# Side-chain changes in a minibinder against a Dorea DUF protein

The target is a domain of unknown function (DUF) from Dorea, annotated from an E. rectale gene description; the sequence may be one domain of a larger protein.

Target sequence: MERNLVDIMKEEQAKLGFRKEAVRLYYPLATLQHFFHAEDTAEEMQERLQAFPEEFADKLGNVQVTHKKDRFCIHIPEEGSVYAKEQMKDNEFIKELIGQVQQCDCTVEDLKKLFEAHSDQVIFETMSNGEFDYLLRFADGVPDDYYYCFKDEGCHMVYHRFLPEDYKDFDF

Starting binder, 70 residues: MAERIRENSRYVLRKIRKLSKLDDPEDMKKARKRHRALVKQLKKAKTEEELQEVFKETIQNLNYVELQLQ

Folding the sequences together gives this model.
């Protein structure tokens, strides 16, 4: 699904603080299979990623994909990083979330307050799978319908967000 | 609060230094350059606001290093 590569890059850029430079994204084959809802071999996944629509090439620039066995490298040039930053610059919630999770000693209570400042329809769940500690999301899809999963690393909070279909496919 | 932010920043900076030496690709070279700049910024930072900014940028560099080790 072509939306997933662009959304993956935007998410990774958010975690990096929207760096204005070329970025290499590294993924194992299994992760890419989940993102594309596919059972591709490494060679099939290489072809899939190289056949991305020209529309995304115009926006991301000359994206190059390589792999060594099952480890993939997606090289996104500087113009792709600039595009990702511009696509995210008007998202007030994401700007506030980035600011919050990257503060020293961010707590789950800080995150609940942030989500509740943007919606009356916040769902919070604790998670017991070892991969994540907390789930936050907007039940009515406003401001968005992502599932925000958080891992408490002690002095900082780490998050990943998933589209609903991707979250359902992962075994959390 | 300021002392806590400094201590946590030093902890994360030590983690970045250790992780960025595990492999020597060009991306880790960028992370190590940023690490050196952050060490300088941490020494210069005086207010809680300045220290939180250094911490934020330090976490962003940690995320970069961890992405390269994936």
């Amino acid at each position: 699904m072509e939306r997933n590569l662009v959304d993956i890059m935007k998410e990774e850029q958010a975690k990096l603080g929207f760096r204005k430079e070329a970025v290499r994204l590294y993924y194992p084959l299994a992760t890419l299979q989940h993102f594309f809802h596919a059972e591709d071999t490494a060679e099939e996944m290489q072809e899939r990623l190289q056949a991305f629509p020209e529309e995304f090439a115009d926006k991301l620039g000359n994206v190059q994909v390589t792999h060594k066995k099952d480890r993939f490298c997606i090289h996104i040039p500087e113009e792709g990083s600039v595009y990702a930053k511009e696509q995210m610059k008007d998202n007030e919630f994401i700007k506030e979330l980035i600011g919050q999770v990257q503060q020293c000693d961010c707590t789950v209570e800080d995150l609940k307050k942030l989500f509740e400042a943007h919606s009356d329809q916040v769902i919070f769940e604790t998670m017991s799978n070892g991969e994540f500690d907390y789930l936050l999301r907007f039940a009515d899809g406003v401001p968005d319908d992502y599932y925000y999963c958080f891992k408490d690393e002690g002095c900082h909070m780490v998050y990943h967000r998933f589209l609903p279909e991707d979250y359902k496919d992962f075994d959390f | 609060m300021a002392e806590r932010i400094r201590e946590n920043s030093r902890y994360v900076l030590r983690k970045i230094r250790k992780l960025s030496k595990l492999d020597d690709p060009e991306d880790m070279k960028k992370a190590r350059k940023r690490h050196r700049a952050l060490v300088k910024q941490l020494k210069k930072a005086k207010t809680e606001e300045e220290l939180q900014e250094v911490f934020k940028e330090t976490i962003q560099n940690l995320n970069y290093v961890e992405l390269q080790l994936q």

The target site combines helical residues around Leu16, a strand running from Arg24 to Pro28, nearby Arg71, the Gln102–Asp105 segment, and loop residues Cys155 and His156. The starting binder has three helices, with the third lying across most of the site.

All structures and effects on binding described here are computed predictions, and none is measured. Changes always refer to binder residues.

## Mutant 1

Leu67→Pro is predicted to be neutral. Leu67, near the end of helix 3, rests against target Leu25, whereas proline only grazes Tyr26. Binder Gln70 loses its hydrogen bonds to the backbones of target Tyr26 and Arg71, but binder Asp23 and Asp24 gain salt bridges to target Arg71 and Arg24, which may compensate. The starting design remains the running best.

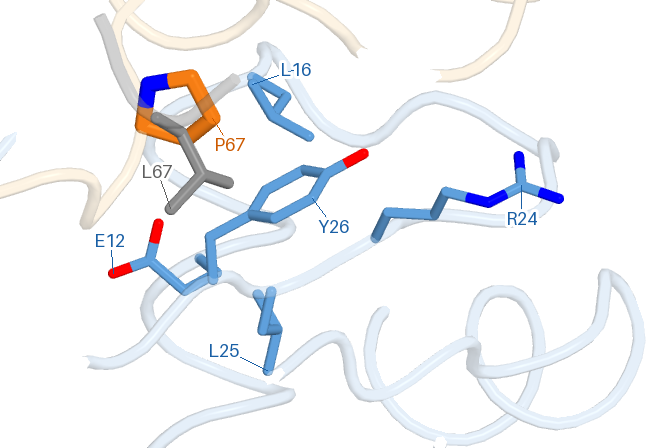
Leu67→Pro near target Leu16, Leu25 and Tyr26, with the old side chain gray, the new one orange and target residues blue. Only one of the repeated predictions is pictured each time, with dashes for its possible hydrogen bonds; the description keeps to bonds found in a majority of the models.

## Mutant 2

With Asn8→Arg, Asp27→Ser, Asn63→Pro and Gln68→Ile, the modelled interface deteriorates. The binder shifts, and Arg8 hydrogen-bonds to the backbones of target Cys104 and Gly154. However, Ser27 gives up the salt bridge to target Arg24, Pro63 the hydrogen bond to target Lys15, and Ile68 the backbone bond to Arg71. Proline may also distort helix 3, though no single change can be blamed. The mutant is discarded.

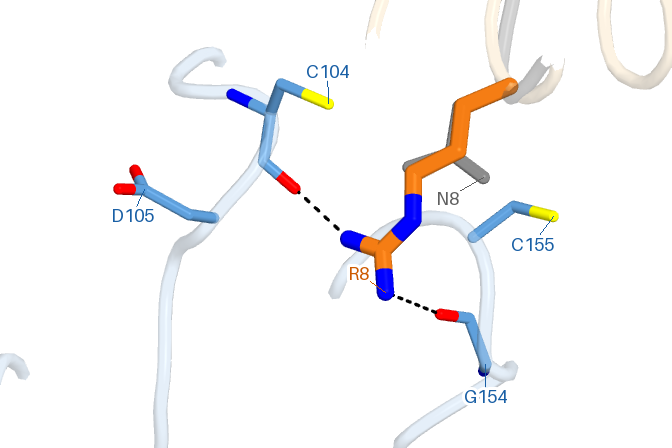
Asn8→Arg near target Cys104, Asp105, Gly154 and Cys155, with the old binder superposed on the new pose.

## Mutant 3

Arg4→Glu is predicted to bind more tightly. In helix 1, Arg4 forms a salt bridge with target Asp105, and glutamate replaces this with two neighbouring negative charges. That would ordinarily be unfavorable, so the contacts do not explain the gain. This mutant becomes the running best.

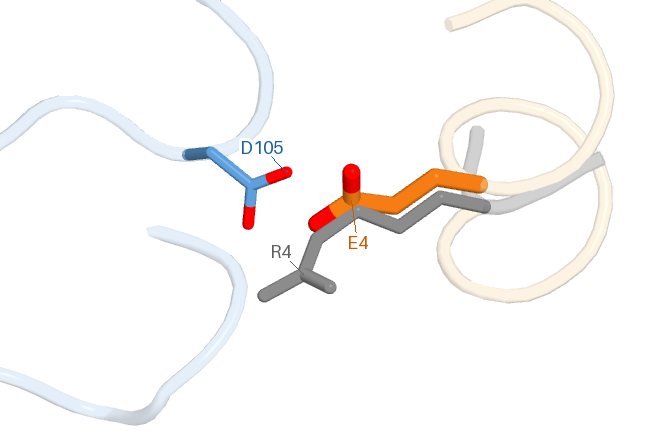
Arg4→Glu beside target Asp105.

## Mutant 4

Leu67→Gln is predicted to be strongly deleterious. The model no longer places the binder reliably. A polar amide replaces the hydrocarbon that lies against target Leu25, but lost leucine packing is an incomplete explanation, since proline is tolerated in mutant 1. Leu67 is retained.

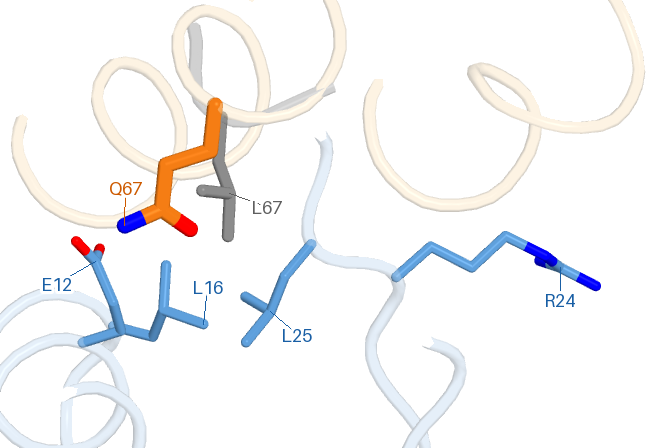
Leu67→Gln near target Glu12, Leu16, Arg24 and Leu25, with the mutant superposed on the earlier pose.

## Mutant 5

For Glu4→Asp with Gln60→Arg, the predicted effect is negative. Asp4 keeps a negative charge near target Asp105. In the middle of helix 3, Arg60 reproduces glutamine's packing against target Leu16, Gly17 and Gln102, including the hydrogen bond to Gln102. Farther away, binder Gln70 loses its backbone bond to target Arg71, which may contribute, although the nearly unchanged local contacts offer little explanation. Neither change is kept.

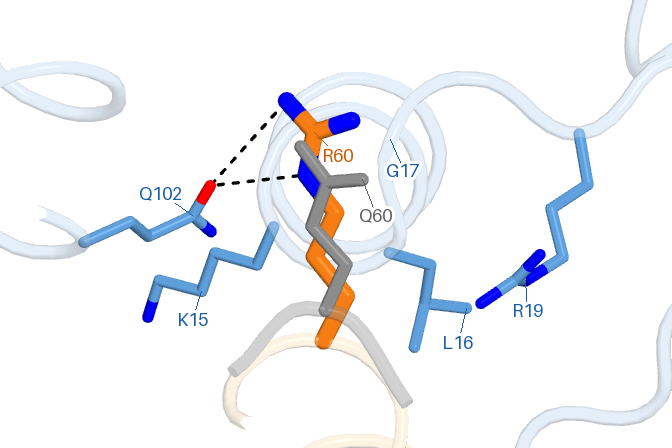
Gln60→Arg among target Leu16, Gly17, Arg19 and Gln102.

## Mutant 6

Ile59→Glu ranks far worse. Ile59 packs from helix 3 against target Gln102 and His156, and without it no dependable binding pose emerges. A carboxylate in this position would probably shed water without finding adequate polar partners. Because the change is made alone, it argues directly for keeping isoleucine, and the running best stands.

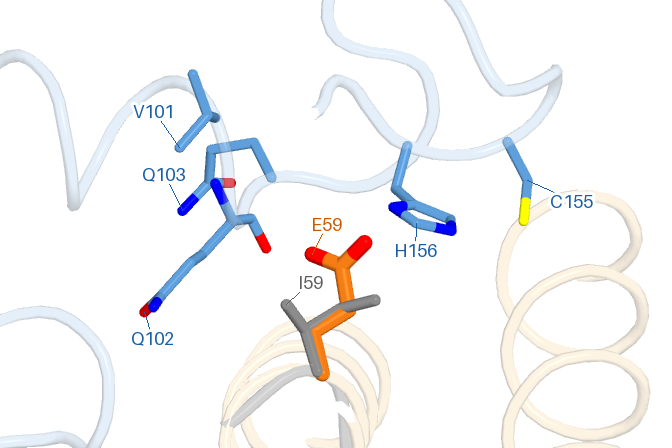
Ile59→Glu near target Gln102, Cys155 and His156, with the mutant superposed on the earlier pose.

## Mutant 7

Phe55→Arg with Gln60→His is predicted to bind much more weakly. The binder's placement becomes uncertain. In the running best, the Phe55 ring lies against target Gln102, Gln103, Cys104, Cys155 and His156, a surface that a flexible, charged arginine may fill poorly. Histidine may also miss the hydrogen bond that Gln60 makes to Gln102. The two effects cannot be separated, and both changes are dropped.

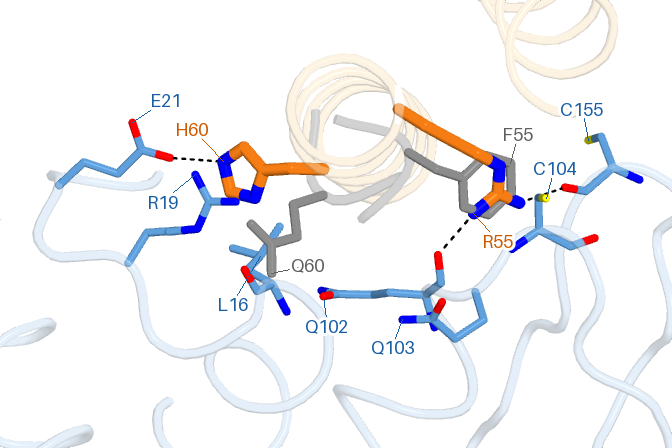
Phe55→Arg and Gln60→His with target Leu16, Gln102, Gln103, Cys104 and Cys155.

## Mutant 8

Leu67→Ala with Gln68→Leu ranks worse. The small Ala67 touches target Leu16 instead of Leu25, while Leu68 preserves packing on Tyr26. Binder Lys15 and Asp23 gain salt bridges to target Glu153 and Arg71, but Phe55 leaves target His156 and Gln60 leaves Leu16. Looser packing along helix 3 may outweigh the new charge pairs. The running best is unchanged.

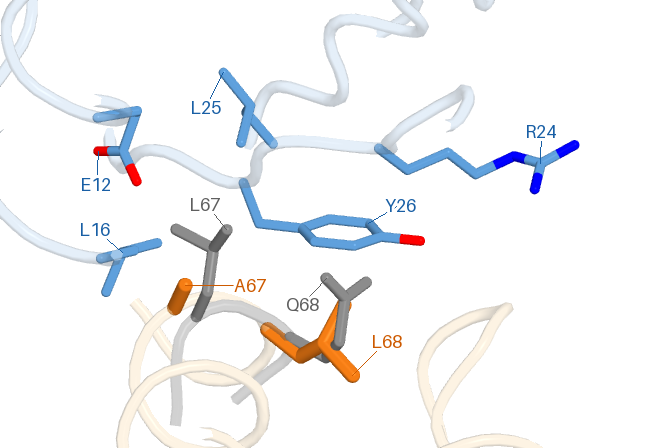
Leu67→Ala and Gln68→Leu near target Leu16, Leu25 and Tyr26.

## Mutant 9

The combination of Asn8→Asp, Leu62→Ala, Asn63→Ile and Gln70→Ser is predicted to be strongly deleterious. It yields no trustworthy pose. In the running best, Asn8 hydrogen-bonds to target Asp105, Asn63 to the backbone of target Lys15, and Gln70 to the backbones of Tyr26 and Arg71; Leu62 only brushes His156. Aspartate could repel Asp105, isoleucine has no side-chain donor, and serine has less reach than glutamine. Any of these may matter, and the set is discarded.

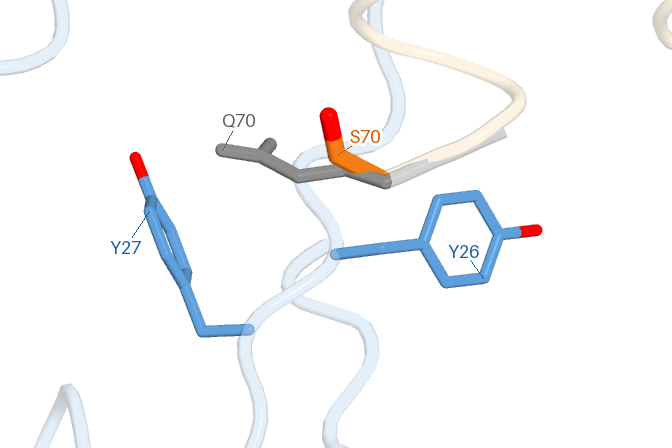
Gln70→Ser beside target Tyr26 and Tyr27, with the mutant superposed on the earlier pose.

## Mutant 10

With Ile5→Phe, Lys30→Arg, Arg34→Pro and Phe55→Tyr, the modelled interface deteriorates sharply. The model cannot settle on a pose. Ile5 and Phe55 both pack against target Cys104, where larger side chains may crowd each other. Pro34 removes the salt bridge to target Glu21 and could disrupt helix 2, while Lys30 has only a marginal contact with Ala22. The cause remains unresolved, and nothing is carried forward.

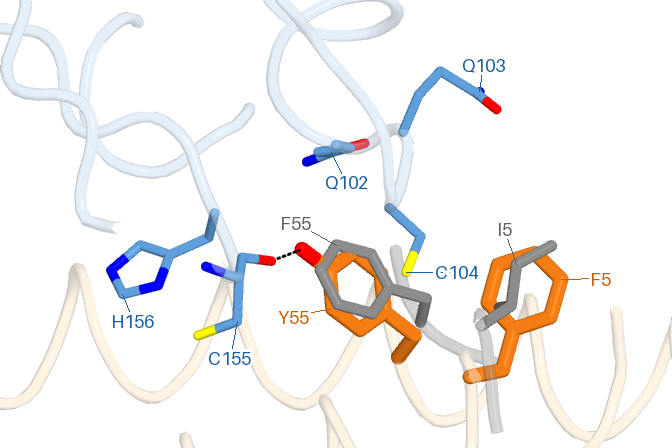
Phe55→Tyr and Ile5→Phe near target Gln102, Gln103, Cys104, Cys155 and His156.

## Mutant 11

Together, Glu4→Arg, Asp24→Asn, His35→Arg and Gln52→Glu are predicted to be neutral. Arg4 restores the salt bridge to target Asp105, and Glu52 retains a hydrogen bond to the backbone of Cys104. Binder positions 24 and 35 make no consistent contact before or after. The restored charge pair brings no net gain in this combination, so the running best keeps Glu4.

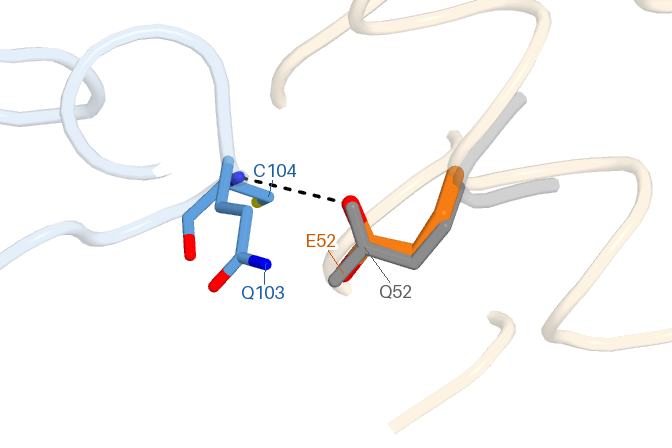
Gln52→Glu beside target Gln103 and Cys104.

## Mutant 12

For Glu4→Ser, Val12→Ile, Gln60→Met and Gln70→Asp, the predicted effect is strongly negative. Ser4 has little contact with target Asp105, and Ile12 adds packing on Cys155 and His156. Met60 keeps glutamine's packing but loses the hydrogen bond to Gln102, while Asp70 loses the bonds to Tyr26 and Arg71. Binder Gln52 gains hydrogen bonds, yet Phe55 withdraws from target Cys155 and His156, and Ile59 from Gln102. These losses along helix 3 plausibly dominate, and the mutant is set aside.

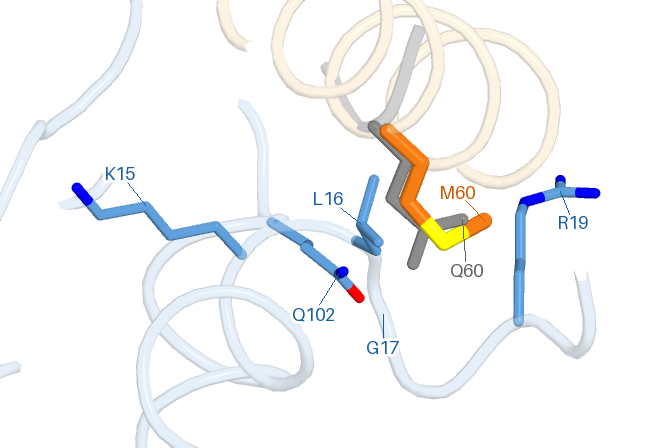
Gln60→Met among target Leu16, Gly17, Arg19 and Gln102.

## Mutant 13

With Glu4→Arg and Pro25→Ser, the modelled interface improves. Arg4 again pairs with target Asp105, while binder position 25, in the loop before helix 2, has no persistent contact as either residue. The salt bridge is an insufficient explanation, given mutants 3 and 11. This design differs from the start only by Ser25, which suggests an indirect benefit, perhaps from a more flexible loop. It becomes the running best.

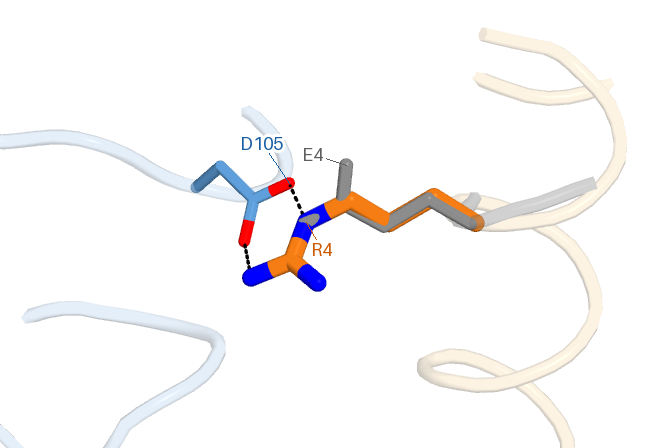
Glu4→Arg beside target Asp105.

## Mutant 14

The mutant carrying Asp27→Ser, Leu62→Asn, Tyr64→Glu and Leu67→Ile is predicted to bind much more weakly. Ser27 loses the salt bridge to target Arg24, and Asn62, like leucine, scarcely reaches His156. Glu64 still touches target Leu16 and pairs with Arg19, but also approaches the like-charged Glu21. Ile67 moves from target Leu25 to Lys15 and Leu16. Binder Arg34 loses its bridge to Glu21, and Phe55 and Gln60 shed packing contacts. One new charge pair apparently cannot offset these losses, and the changes are discarded.

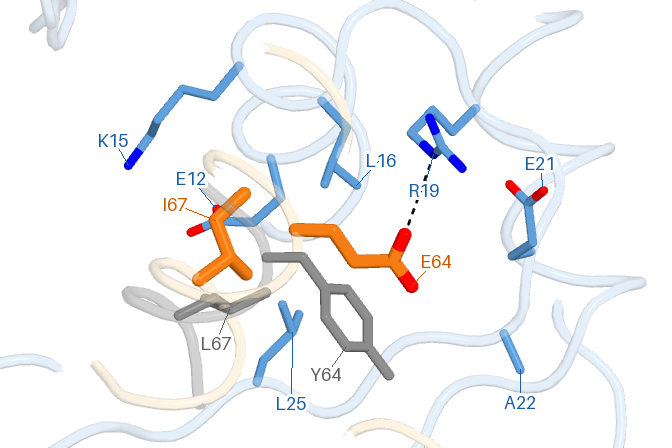
Leu67→Ile and Tyr64→Glu near target Lys15, Leu16, Arg19, Glu21 and Leu25.

## Mutant 15

The combination of Tyr11→Pro, Glu57→Lys, Leu67→Gln and Gln68→Ile is predicted to be beneficial. Pro11 keeps the contact with target Cys155, and Lys57 gives up a marginal one with Arg19. Gln67 retains packing on target Leu25, extends to Glu12 and Tyr26, and hydrogen-bonds to the Tyr26 backbone. Ile68 preserves both the Tyr26 packing and the backbone bond to Arg71. Binder Phe55 loses contact with target His156, and Gln70 no longer packs on Tyr26.

The new Gln67 contacts may contribute, but the same change is strongly deleterious in the prediction for mutant 4, and Ile68 also appears in the poorer mutant 2. The gain therefore belongs to the combination, and all four changes are kept.

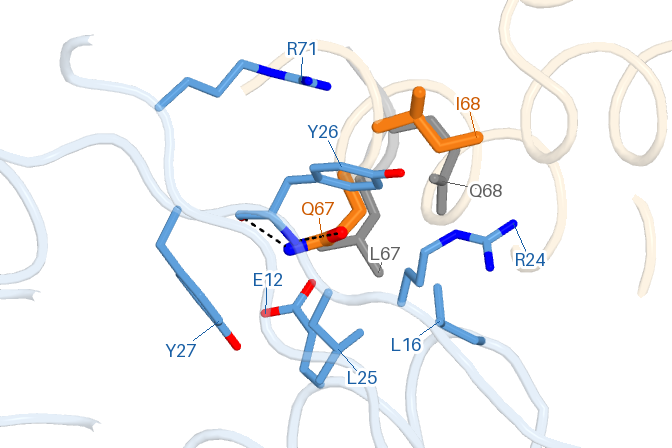
Leu67→Gln and Gln68→Ile near target Glu12, Leu25, Tyr26 and Arg71.

## The resulting design

Mutant 15 is the best overall. It ranks far better than the start and has a confidently predicted interface. It carries Tyr11→Pro, Pro25→Ser, Glu57→Lys, Leu67→Gln and Gln68→Ile, with position 4 back at arginine.

Final sequence: MAERIRENSRPVLRKIRKLSKLDDSEDMKKARKRHRALVKQLKKAKTEEELQEVFKKTIQNLNYVEQILQ

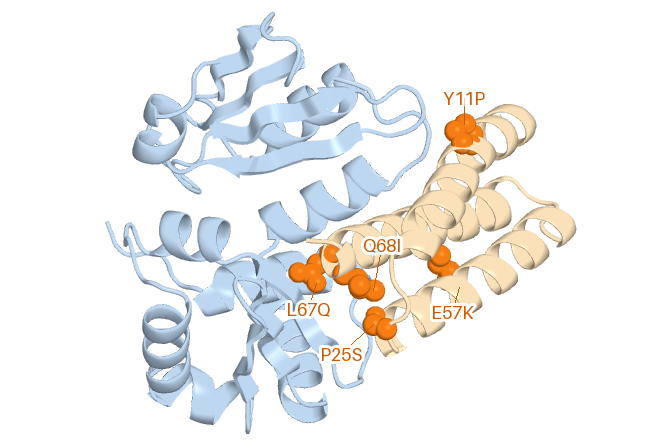
The final complex, with the target pale blue, the binder pale orange and side chains that differ from the start shown as orange spheres.

## What the target wants from a binder

The predictions favor an interface carried by helix 3, with nonpolar Phe55 and Ile59 against the target surface around Gln102, Cys104 and His156. The evidence is most direct for Ile59; Phe55 is only replaced alongside other changes. Gln60 combines packing on target Leu16 with a hydrogen bond to Gln102, and every mutant replacing it ranks worse, though none isolates it.

The favored design also binds target backbone groups in the model, through Gln52 at Cys104, Asn63 at Lys15, and Gln67, Ile68 and Gln70 at Tyr26 and Arg71. Gln67 is favored only in its final context. At the edges, binder Asp27 and Arg34 complement target Arg24 and Glu21, while position 4 shows no consistent charge preference.

The predictions argue against charge at position 59 and, less directly, against charge at 55, proline at 34 or 63, and short side chains at 70. They also caution against trading packing along helix 3 for extra salt bridges.